# Reshaping a minibinder against a Deinococcus SCP2 domain-containing protein

Our target is an SCP2 domain-containing protein from Deinococcus, or possibly one domain of it: MAESHLGWAAGVSPLPFQNGEELEDLLTRVFQKAADPGPVQGRLALTFAIHAPDAWLRVDGRDGHAASLSRGQSARDASSDLTFAMSGETAHAFWRGELNPVAAITAGKLKLSGPLLRALALAPGLAKVQAAYRAETGGE

Our starting design is an 85-residue helical minibinder: RNERRWEFVRRLREYLQENAGLSDEEIDDFLEALEESDDEEELLDFFLLLAFWAAARDGSEDVDEYEEVGLDFREEYRAVFREDQ

In silico complex, binder last:
Amino acid sequence: MAESHLGWAAGVSPLPFQNGEELEDLLTRVFQKAADPGPVQGRLALTFAIHAPDAWLRVDGRDGHAASLSRGQSARDASSDLTFAMSGETAHAFWRGELNPVAAITAGKLKLSGPLLRALALAPGLAKVQAAYRAETGGE
Amino acid sequence: RNERRWEFVRRLREYLQENAGLSDEEIDDFLEALEESDDEEELLDFFLLLAFWAAARDGSEDVDEYEEVGLDFREEYRAVFREDQ
Repeated sequence: MAESHLGWAAGVSPLPFQNGEELEDLLTRVFQKAADPGPVQGRLALTFAIHAPDAWLRVDGRDGHAASLSRGQSARDASSDLTFAMSGETAHAFWRGELNPVAAITAGKLKLSGPLLRALALAPGLAKVQAAYRAETGGE
Repeated sequence: RNERRWEFVRRLREYLQENAGLSDEEIDDFLEALEESDDEEELLDFFLLLAFWAAARDGSEDVDEYEEVGLDFREEYRAVFREDQ
């Protein structure tokens, strides 16, 4: 909170996406690269509901065998066990490993809907997803 | 009574600093959010979020241990700050 007046969100670097389609493309590559078993092991369907720009990605591990990805309207329309809502800027900072999610939820930048107890299955794989995101966005 | 609250806050702050990587200001915000919560499900969510983040930072696949610690903190918080006698 002490640095809010400095205004540097992920520095002055531009976001690696200019619209929802680019963000959905990026996230699809990220989740494919990460190959995170968490959604499958937890039998969870997750939706990332992003605004500014509007983007939708769904990771469906409910059958316990393989995760499937969907995006856009079909992801928006499908029911999920957990939904993570945030801005594109917040999503970028989070997946870069630059934003603490406890602080983000406290500040209202991230909203989780659904049974958080089941979200614990995703914790071991978060670093894999973040590493994939950094690899796709040009740095570590 | 005040001693129990003090000891709880001290232990939770230490845990948040060591396992969740929060600054003192972020911890103060977290504690304020707990105090302002009217909803038992929301209270549970705060402690489960803490468990999630501690487990994620550690990279451990043994999330049950982090879950247990988080739920223990939640139960003690309720006992110290929410129960009427």

The site on the target is largely hydrophobic and has two parts, one running from Asn100 to Thr106 and the other from Leu116 to Leu126. The binder's third helix spans both, presenting Leu48, Leu49, Phe52, Trp53 and Ala56. Its first two helices meet the first part, and its fourth helix meets the second. As we go, any residue numbered above 85 is the target's, and the rest are the binder's.

Every structure and binding outcome we discuss is a computed prediction, with no measurement behind it.

## E25F+F52D

We begin with the binder's Phe52, which nestles among the target's Ala119, Leu120, Leu122, Ala123 and Leu126, and Glu25 in helix 2, which has no lasting contact. Carrying E25F+F52D, the binder is predicted to bind far more weakly than the starting design. No reliable pose emerges. The likely cause is a charge replacing an aromatic ring in nonpolar surroundings, though Phe25 may contribute.

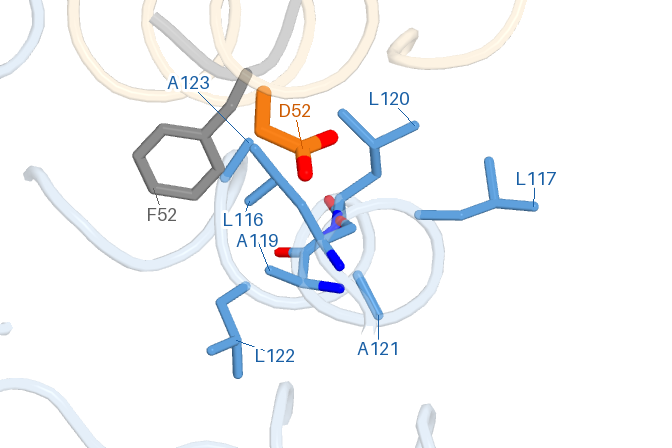
F52D laid onto the earlier pose, with the old side chain gray, the new one orange, and target residues including Leu120 and Ala123 blue. In every panel, a dashed line is a polar contact in that particular model; the description keeps to bonds found in a majority of the models.

## D45G+L48Q+A56E

Along binder helix 3, Asp45 touches the target's Leu116, Leu48 touches Leu116 and Leu117, and Ala56 meets Ala123 and Leu126. If these three changes were made, binding would probably be severely compromised. The binder's placement becomes uncertain. Glutamine and glutamate may suit these greasy partners poorly, and glycine could loosen the helix.

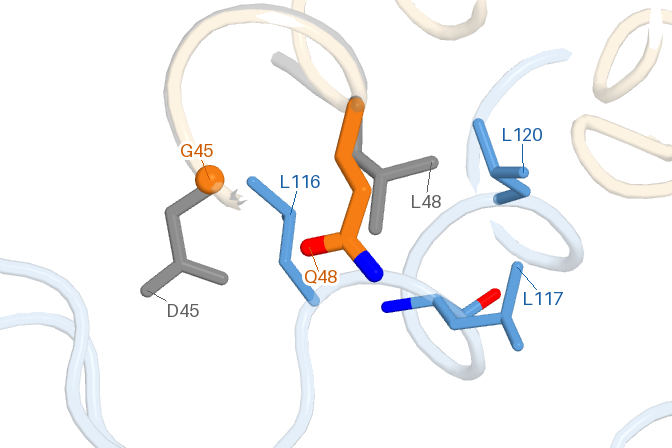
L48Q and D45G laid onto the earlier pose, beside target Leu116, Leu117 and Leu120.

## D29N+F52L

Now leucine replaces Phe52 in the patch around target Leu120, and asparagine replaces Asp29, which grazes Thr106 from helix 2. Here we have a binder expected to underperform the starting design. Its contacts cannot be assigned with confidence, but leucine, although hydrophobic, may cover too little of the surface under the ring.

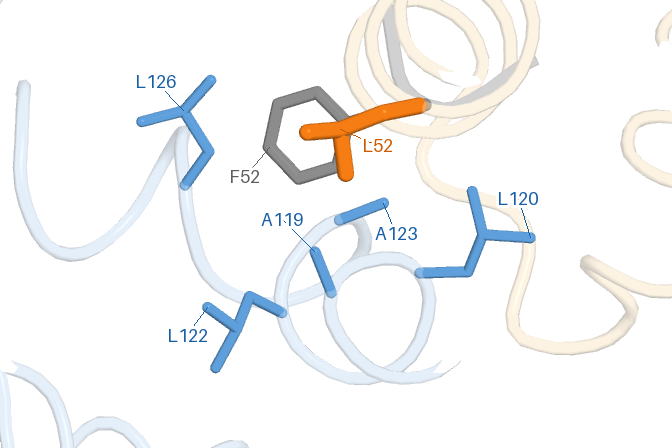
F52L with target Ala119, Leu120, Leu122, Ala123 and Leu126.

## A20V+F46Y+A56V

In binder helix 1, Ala20 makes a backbone hydrogen bond to target Asn100. In helix 3, Phe46 has no regular partner, while Ala56 rests on Ala123 and Leu126. With A20V+F46Y+A56V, the modelled interaction is far stronger than at the start, and we carry all three changes forward.

Val20 keeps the hydrogen bond and adds packing against Val102, Tyr46 brushes Ile105, and Val56 keeps alanine's partners. The binder's Trp53 loses its hydrogen bond to Asn100. The valines plausibly fill space that alanine leaves empty, but we cannot credit any one change.

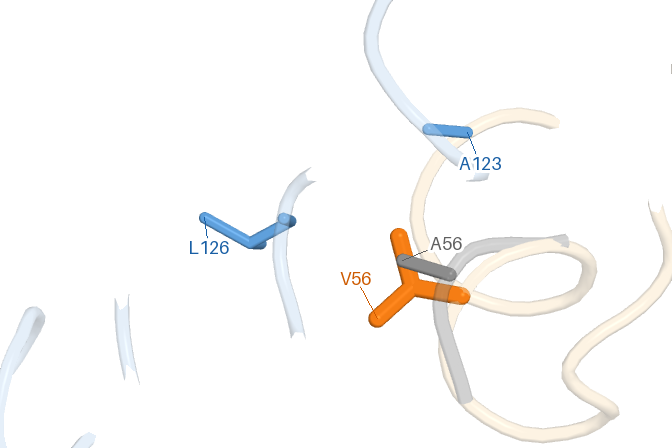
A56V beside target Ala123 and Leu126.

## F30L+Y46L+L48H

Phe30, in binder helix 2, lies against target Val102. Tyr46 just reaches Ile105, and Leu48 covers Leu116 and Leu117. Making these changes would probably leave binding much weaker than in the best design so far. No dependable complex results. Removing two aromatic rings may disturb the binder's own packing, while histidine offers the target's leucines a more polar partner.

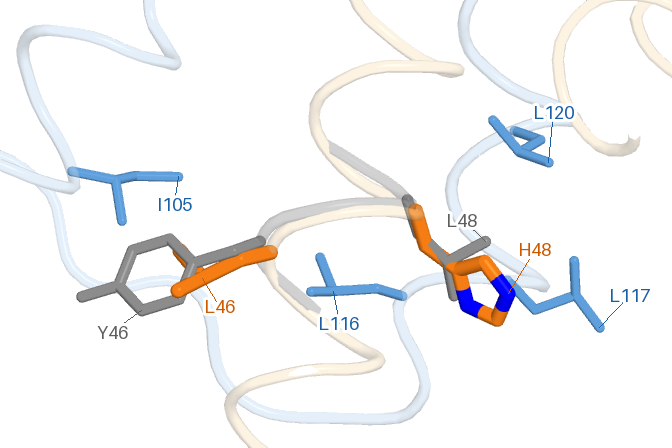
L48H and Y46L with target Ile105, Leu116 and Leu117.

## D29A+L49Y

Binder Asp29 only skims Thr106, whereas Leu49 sits against the target's Val102 and Ile105. This design, carrying D29A+L49Y, is predicted to fall far short of the best so far. Ala29 still skims Thr106, but Tyr49 trades Val102 for Leu116, and Phe52 loses Leu126. Tyrosine may be too bulky here, unsettling its neighbor one helical turn away.

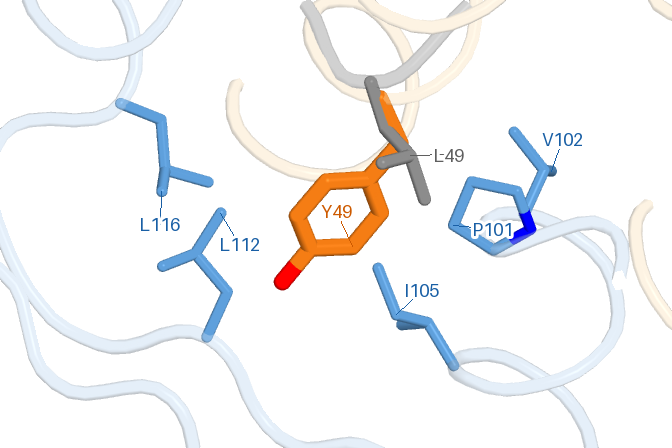
L49Y among target Val102, Ile105 and Leu116.

## L48Q+F52L

Next we pair two changes seen separately, at Leu48, over target Leu116 and Leu117, and at Phe52, over the adjoining patch. Carrying both, the binder has a weaker computed interaction than the best design so far. Gln48 retains its partners, but Leu52 holds only Ala119 and Leu120, and binder Val63 leaves Pro124. Again, leucine seems to lack the ring's reach.

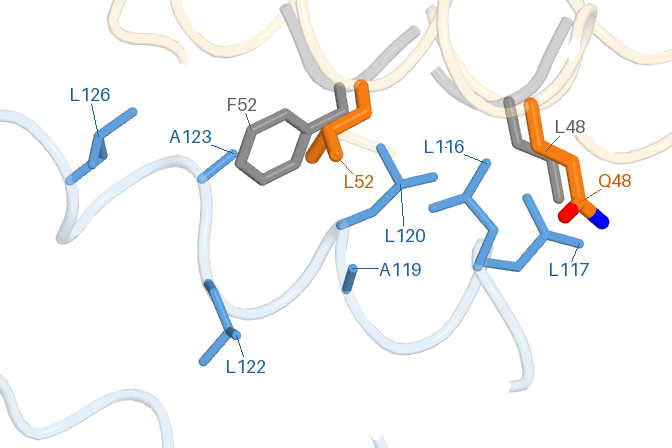
F52L and L48Q with target Leu116, Leu117, Leu120 and Ala123.

## V20I+W53M

Binder Val20 engages Asn100 and Val102, while Trp53 bridges the site from Asn100, Pro101 and Val102 to Leu126. If we made V20I+W53M, binding would probably suffer greatly. Ile20 keeps the backbone hydrogen bond but loses Val102, and Met53 misses Leu126. Phe30 and Tyr46 gain contact with Thr106, which apparently cannot make up for the lost packing.

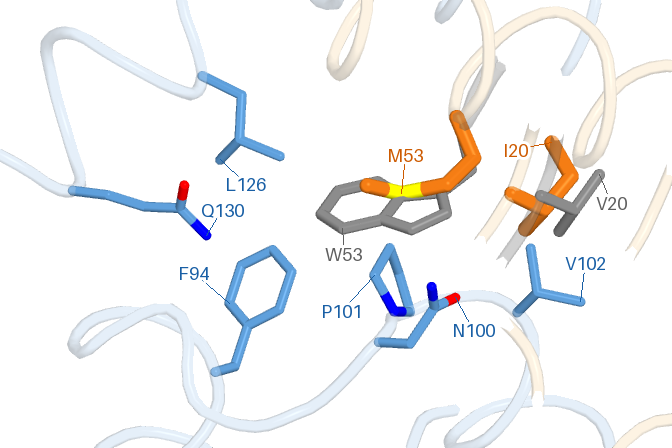
W53M and V20I with target Asn100, Pro101, Val102 and Leu126.

## L22V+A55T+E67D

Leu22, in the binder's first loop, leans on target Asn100 and Val102. Ala55 grazes Ala123, and Glu67 in helix 4 lies along Leu117 and Leu120. Here is a design expected to bind far less well than the best so far. Its position on the target is unresolved. The shorter side chains at 22 and 67 may miss their partners, and threonine is less comfortable in a helix than alanine.

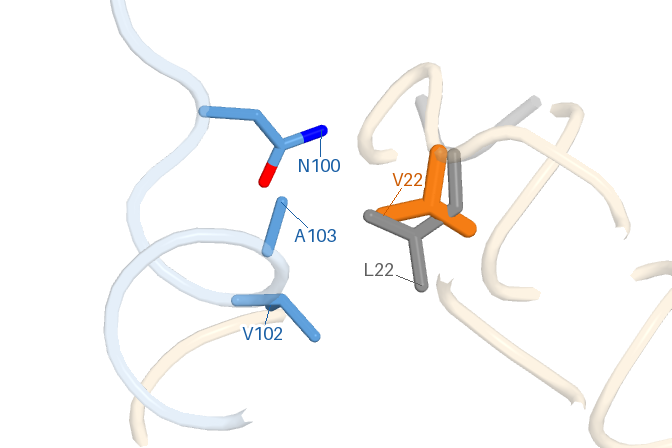
L22V near target Asn100, Val102 and Ala103.

## G21D+L22F

In that same loop, Gly21 lightly touches target Asn100, next to Leu22 on Asn100 and Val102. With G21D+L22F, predicted binding is much weaker than for the best design so far. We have no trustworthy pose to inspect, but the turn may depend on glycine's flexibility, leucine's fit, or both.

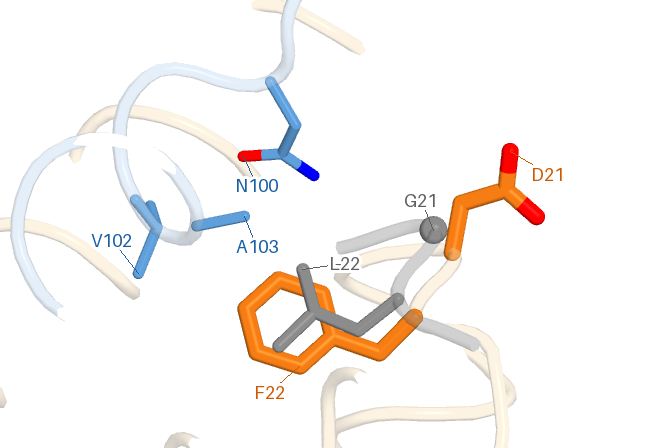
L22F and G21D near target Asn100, Val102 and Ala103.

## G21Q+L48Y

This time Gly21, beside target Asn100, becomes glutamine, and Leu48, on Leu116 and Leu117, becomes tyrosine. These changes would probably impair binding severely. Both new residues keep the old partners, so the contacts do not explain the result. Losing glycine, as in the previous design, may strain the loop.

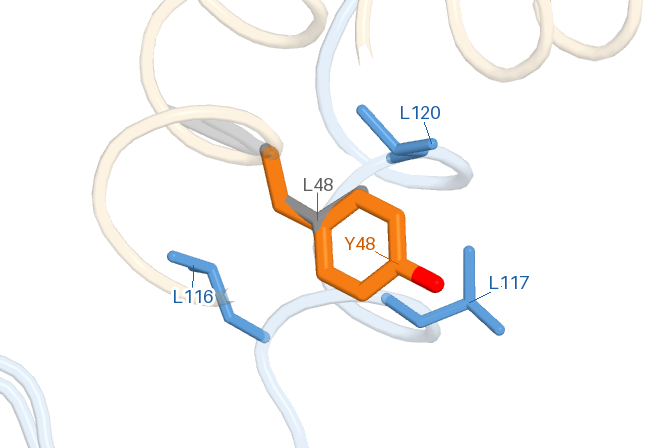
L48Y against target Leu116, Leu117 and Leu120.

## A33N+A55P+E67H

Binder Ala33, in helix 2, just reaches Thr106, Ala55 brushes Ala123, and Glu67 rests on Leu117 and Leu120. This binder is predicted to trail the best design so far by a wide margin.

The pose shifts. Asn33 stays near Thr106, Pro55 has no stable contact, and His67 only skims its leucines. Phe30 and Leu49 lose Val102, and Leu48 loses Leu116, while Tyr46, Leu49 and Trp53 pick up Leu116, Leu120 and Ala123, respectively. Proline may be distorting helix 3.

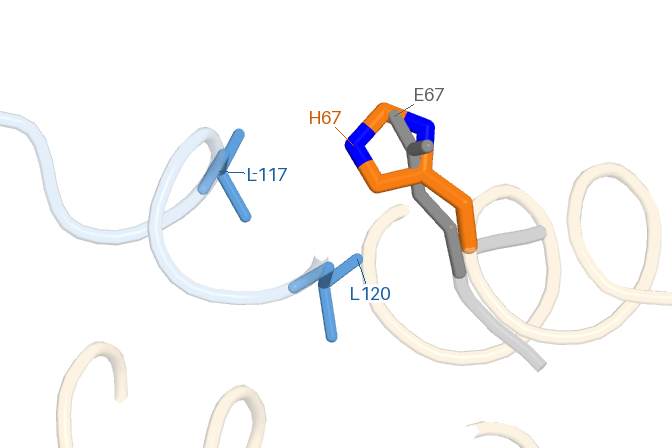
E67H beside target Leu117 and Leu120.

## F52Y+V56I

Both changes here enlarge a binder side chain: Phe52, in the patch from Ala119 to Leu126, and Val56, on Ala123 and Leu126. Carrying them, the binder forms a far weaker modelled interaction than the best design so far. Tyr52 retains only Leu120, and Ile56 only Ala123. Leu48 and Glu67 lose Leu117 and Val63 loses Pro124, although Phe30 and Tyr46 gain Thr106. The extra bulk may prop this side of the interface open.

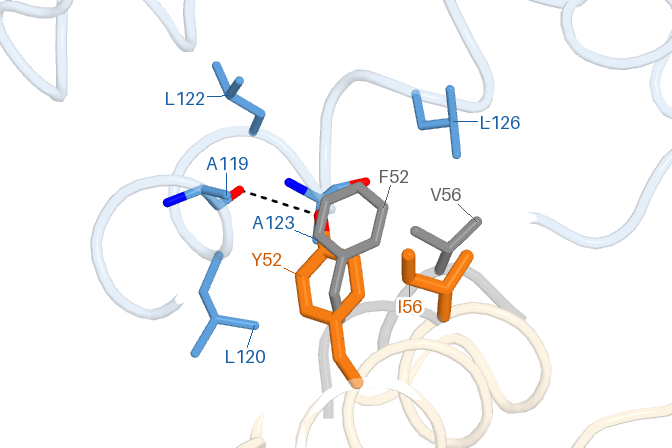
F52Y and V56I with target Leu120, Ala123 and Leu126.

## A33K+E67L

We return to binder Ala33, at the fringe of Thr106, and Glu67, on Leu117 and Leu120. If A33K+E67L were made, binding would probably improve, so we keep both changes. Lys33 now packs against Thr106, presumably thanks to its longer chain. Leu67 meets the same leucines as glutamate did, but with no charge to strip of water. Either change could account for the gain.

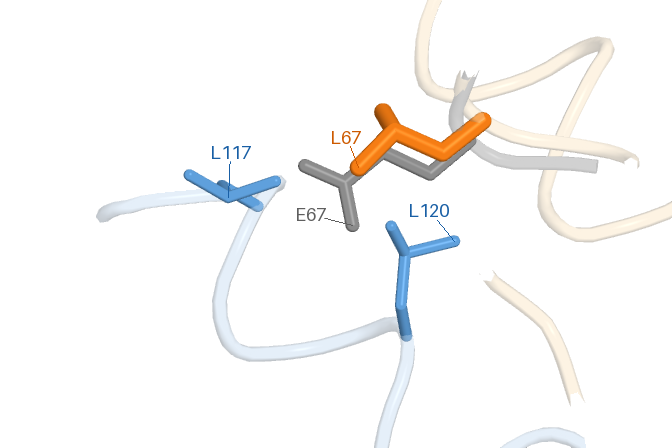
E67L beside target Leu117 and Leu120.

## V20T+V56M

Binder Val20 contacts Asn100 and Val102, and Val56 contacts Ala123 and Leu126. Here we have V20T+V56M, expected to perform far worse than the best design so far. No convincing pose is found. Threonine would put a hydroxyl near hydrophobic Val102, and methionine may be too long for position 56.

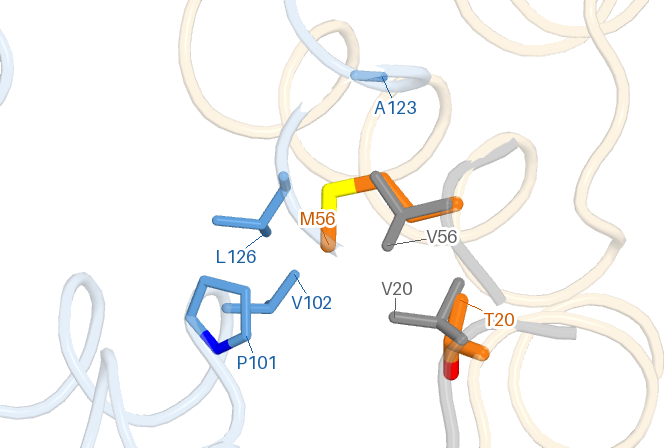
V56M and V20T with target Pro101, Val102, Ala123 and Leu126.

## L22K+V56N

Lysine now replaces Leu22, on target Asn100 and Val102, and asparagine replaces Val56, on Ala123 and Leu126. With this pair, the predicted interaction is much weaker than that of the best design so far. The binding geometry is uncertain, but both parts of the site probably lose a nonpolar partner at once.

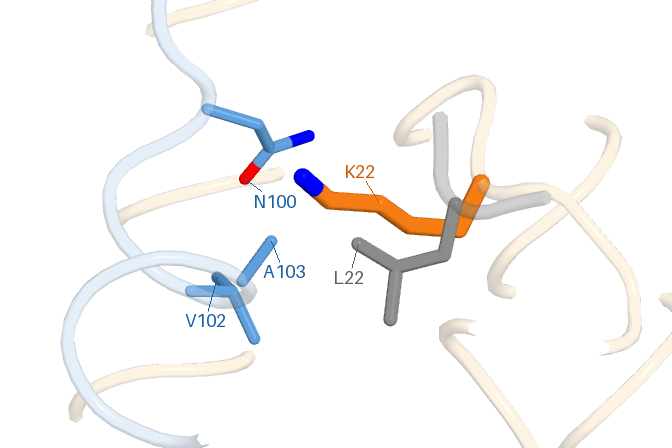
L22K laid onto the earlier pose, near target Asn100, Val102 and Ala103.

## E26N+E61F

Glu26, in binder helix 2, rests on target Ala103, and Glu61, in the loop after helix 3, grazes Pro124. Making E26N+E61F would probably weaken binding sharply. Asn26 keeps Ala103 and Phe61 settles on Pro124. Leu49 gains Leu116, but Phe52 loses Ala119 and Leu122. New packing at the rim may come at the center's expense.

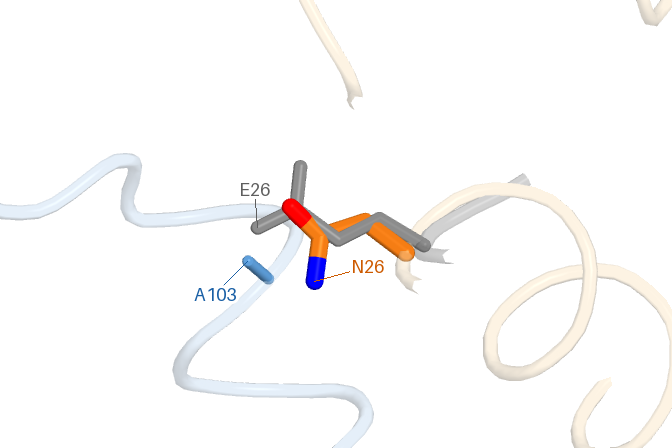
E26N beside target Ala103.

## S37I+F52S+V63P

Binder Ser37, in a loop, has no consistent partner. Phe52 fills its hydrophobic patch, and Val63 in helix 4 now only brushes Leu120 and Ala123. This design is predicted to underperform the best so far. Ile37 stays unengaged, Ser52 keeps only Leu120, Pro63 skims that same residue, and Leu22 gains Ala103. Losing the ring is the likely cost, though the contacts do not explain why the drop is not larger.

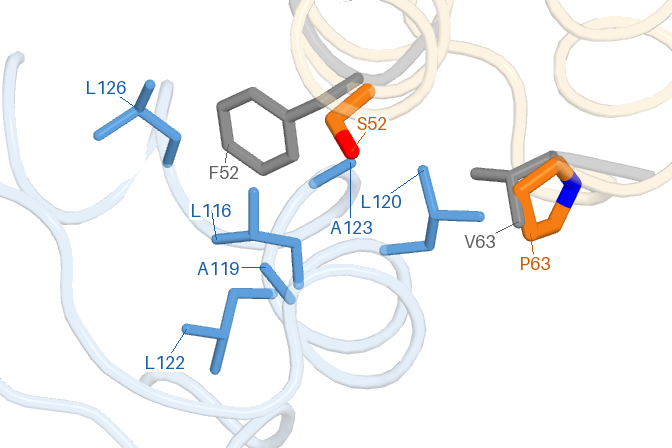
F52S and V63P with target Ala119, Leu120, Ala123 and Leu126.

## L50I+S60A

Leu50, in binder helix 3, presses on target Val102, and Ser60, in the following loop, just reaches Pro124. Carrying L50I+S60A, the binder forms a stronger predicted interaction than the best design so far, and both changes stay. Ile50 touches Val102 only lightly, and Ala60 remains at the edge of Pro124. These contacts do not explain the gain, which might come from the binder's own packing.

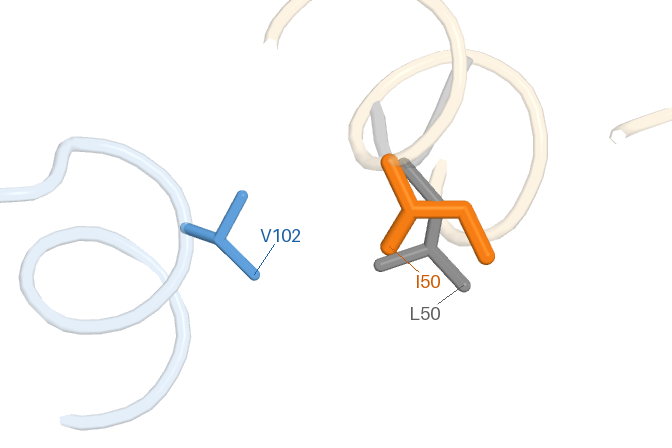
L50I beside target Val102.

## A20V+A33K+F46Y+L50I+A56V+S60A+E67L

Together, the retained changes give our best design overall, predicted to bind far better than the start and with a confidently modelled interface: RNERRWEFVRRLREYLQENVGLSDEEIDDFLEKLEESDDEEELLDYFLLIAFWAAVRDGAEDVDEYLEVGLDFREEYRAVFREDQ

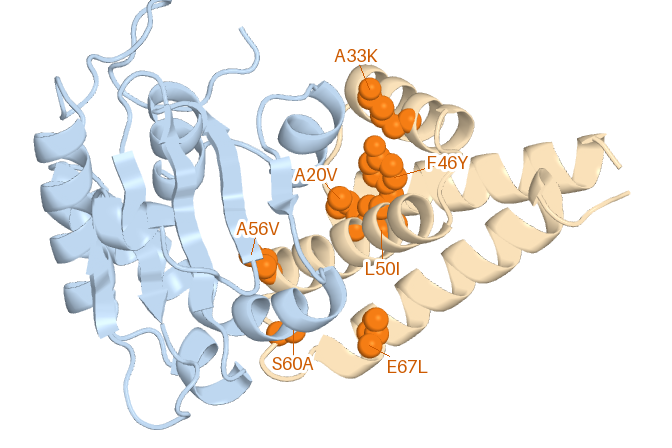
The final complex, with the target pale blue, the binder pale orange, and side chains that differ from the start as orange spheres.

So what does this target want? The predictions favor a closely fitted hydrophobic face on binder helix 3. Phe52 covers the patch around target Leu120 and Ala123, Trp53 links the two parts of the site, and Leu48 and Leu49 meet Leu116, Leu117, Val102 and Ile105. Position 56 appears to suit a compact nonpolar residue such as valine.

Around that face, they favor Val20, Leu22 and Phe30 gathered on target Val102, with a backbone hydrogen bond from position 20 to Asn100. A long side chain at 33 reaches Thr106, and leucine at 67 matches Leu117 and Leu120. Because the changes always come in groups, each of these preferences is an inference.

The predictions argue against charged or polar replacements on the hydrophobic face, a smaller side chain at 52 or 53, and extra bulk at 49, 52 or, beyond valine, 56. They also suggest keeping Gly21, leaving proline out of helix 3, and avoiding new rim contacts that pull Phe52 from its partners.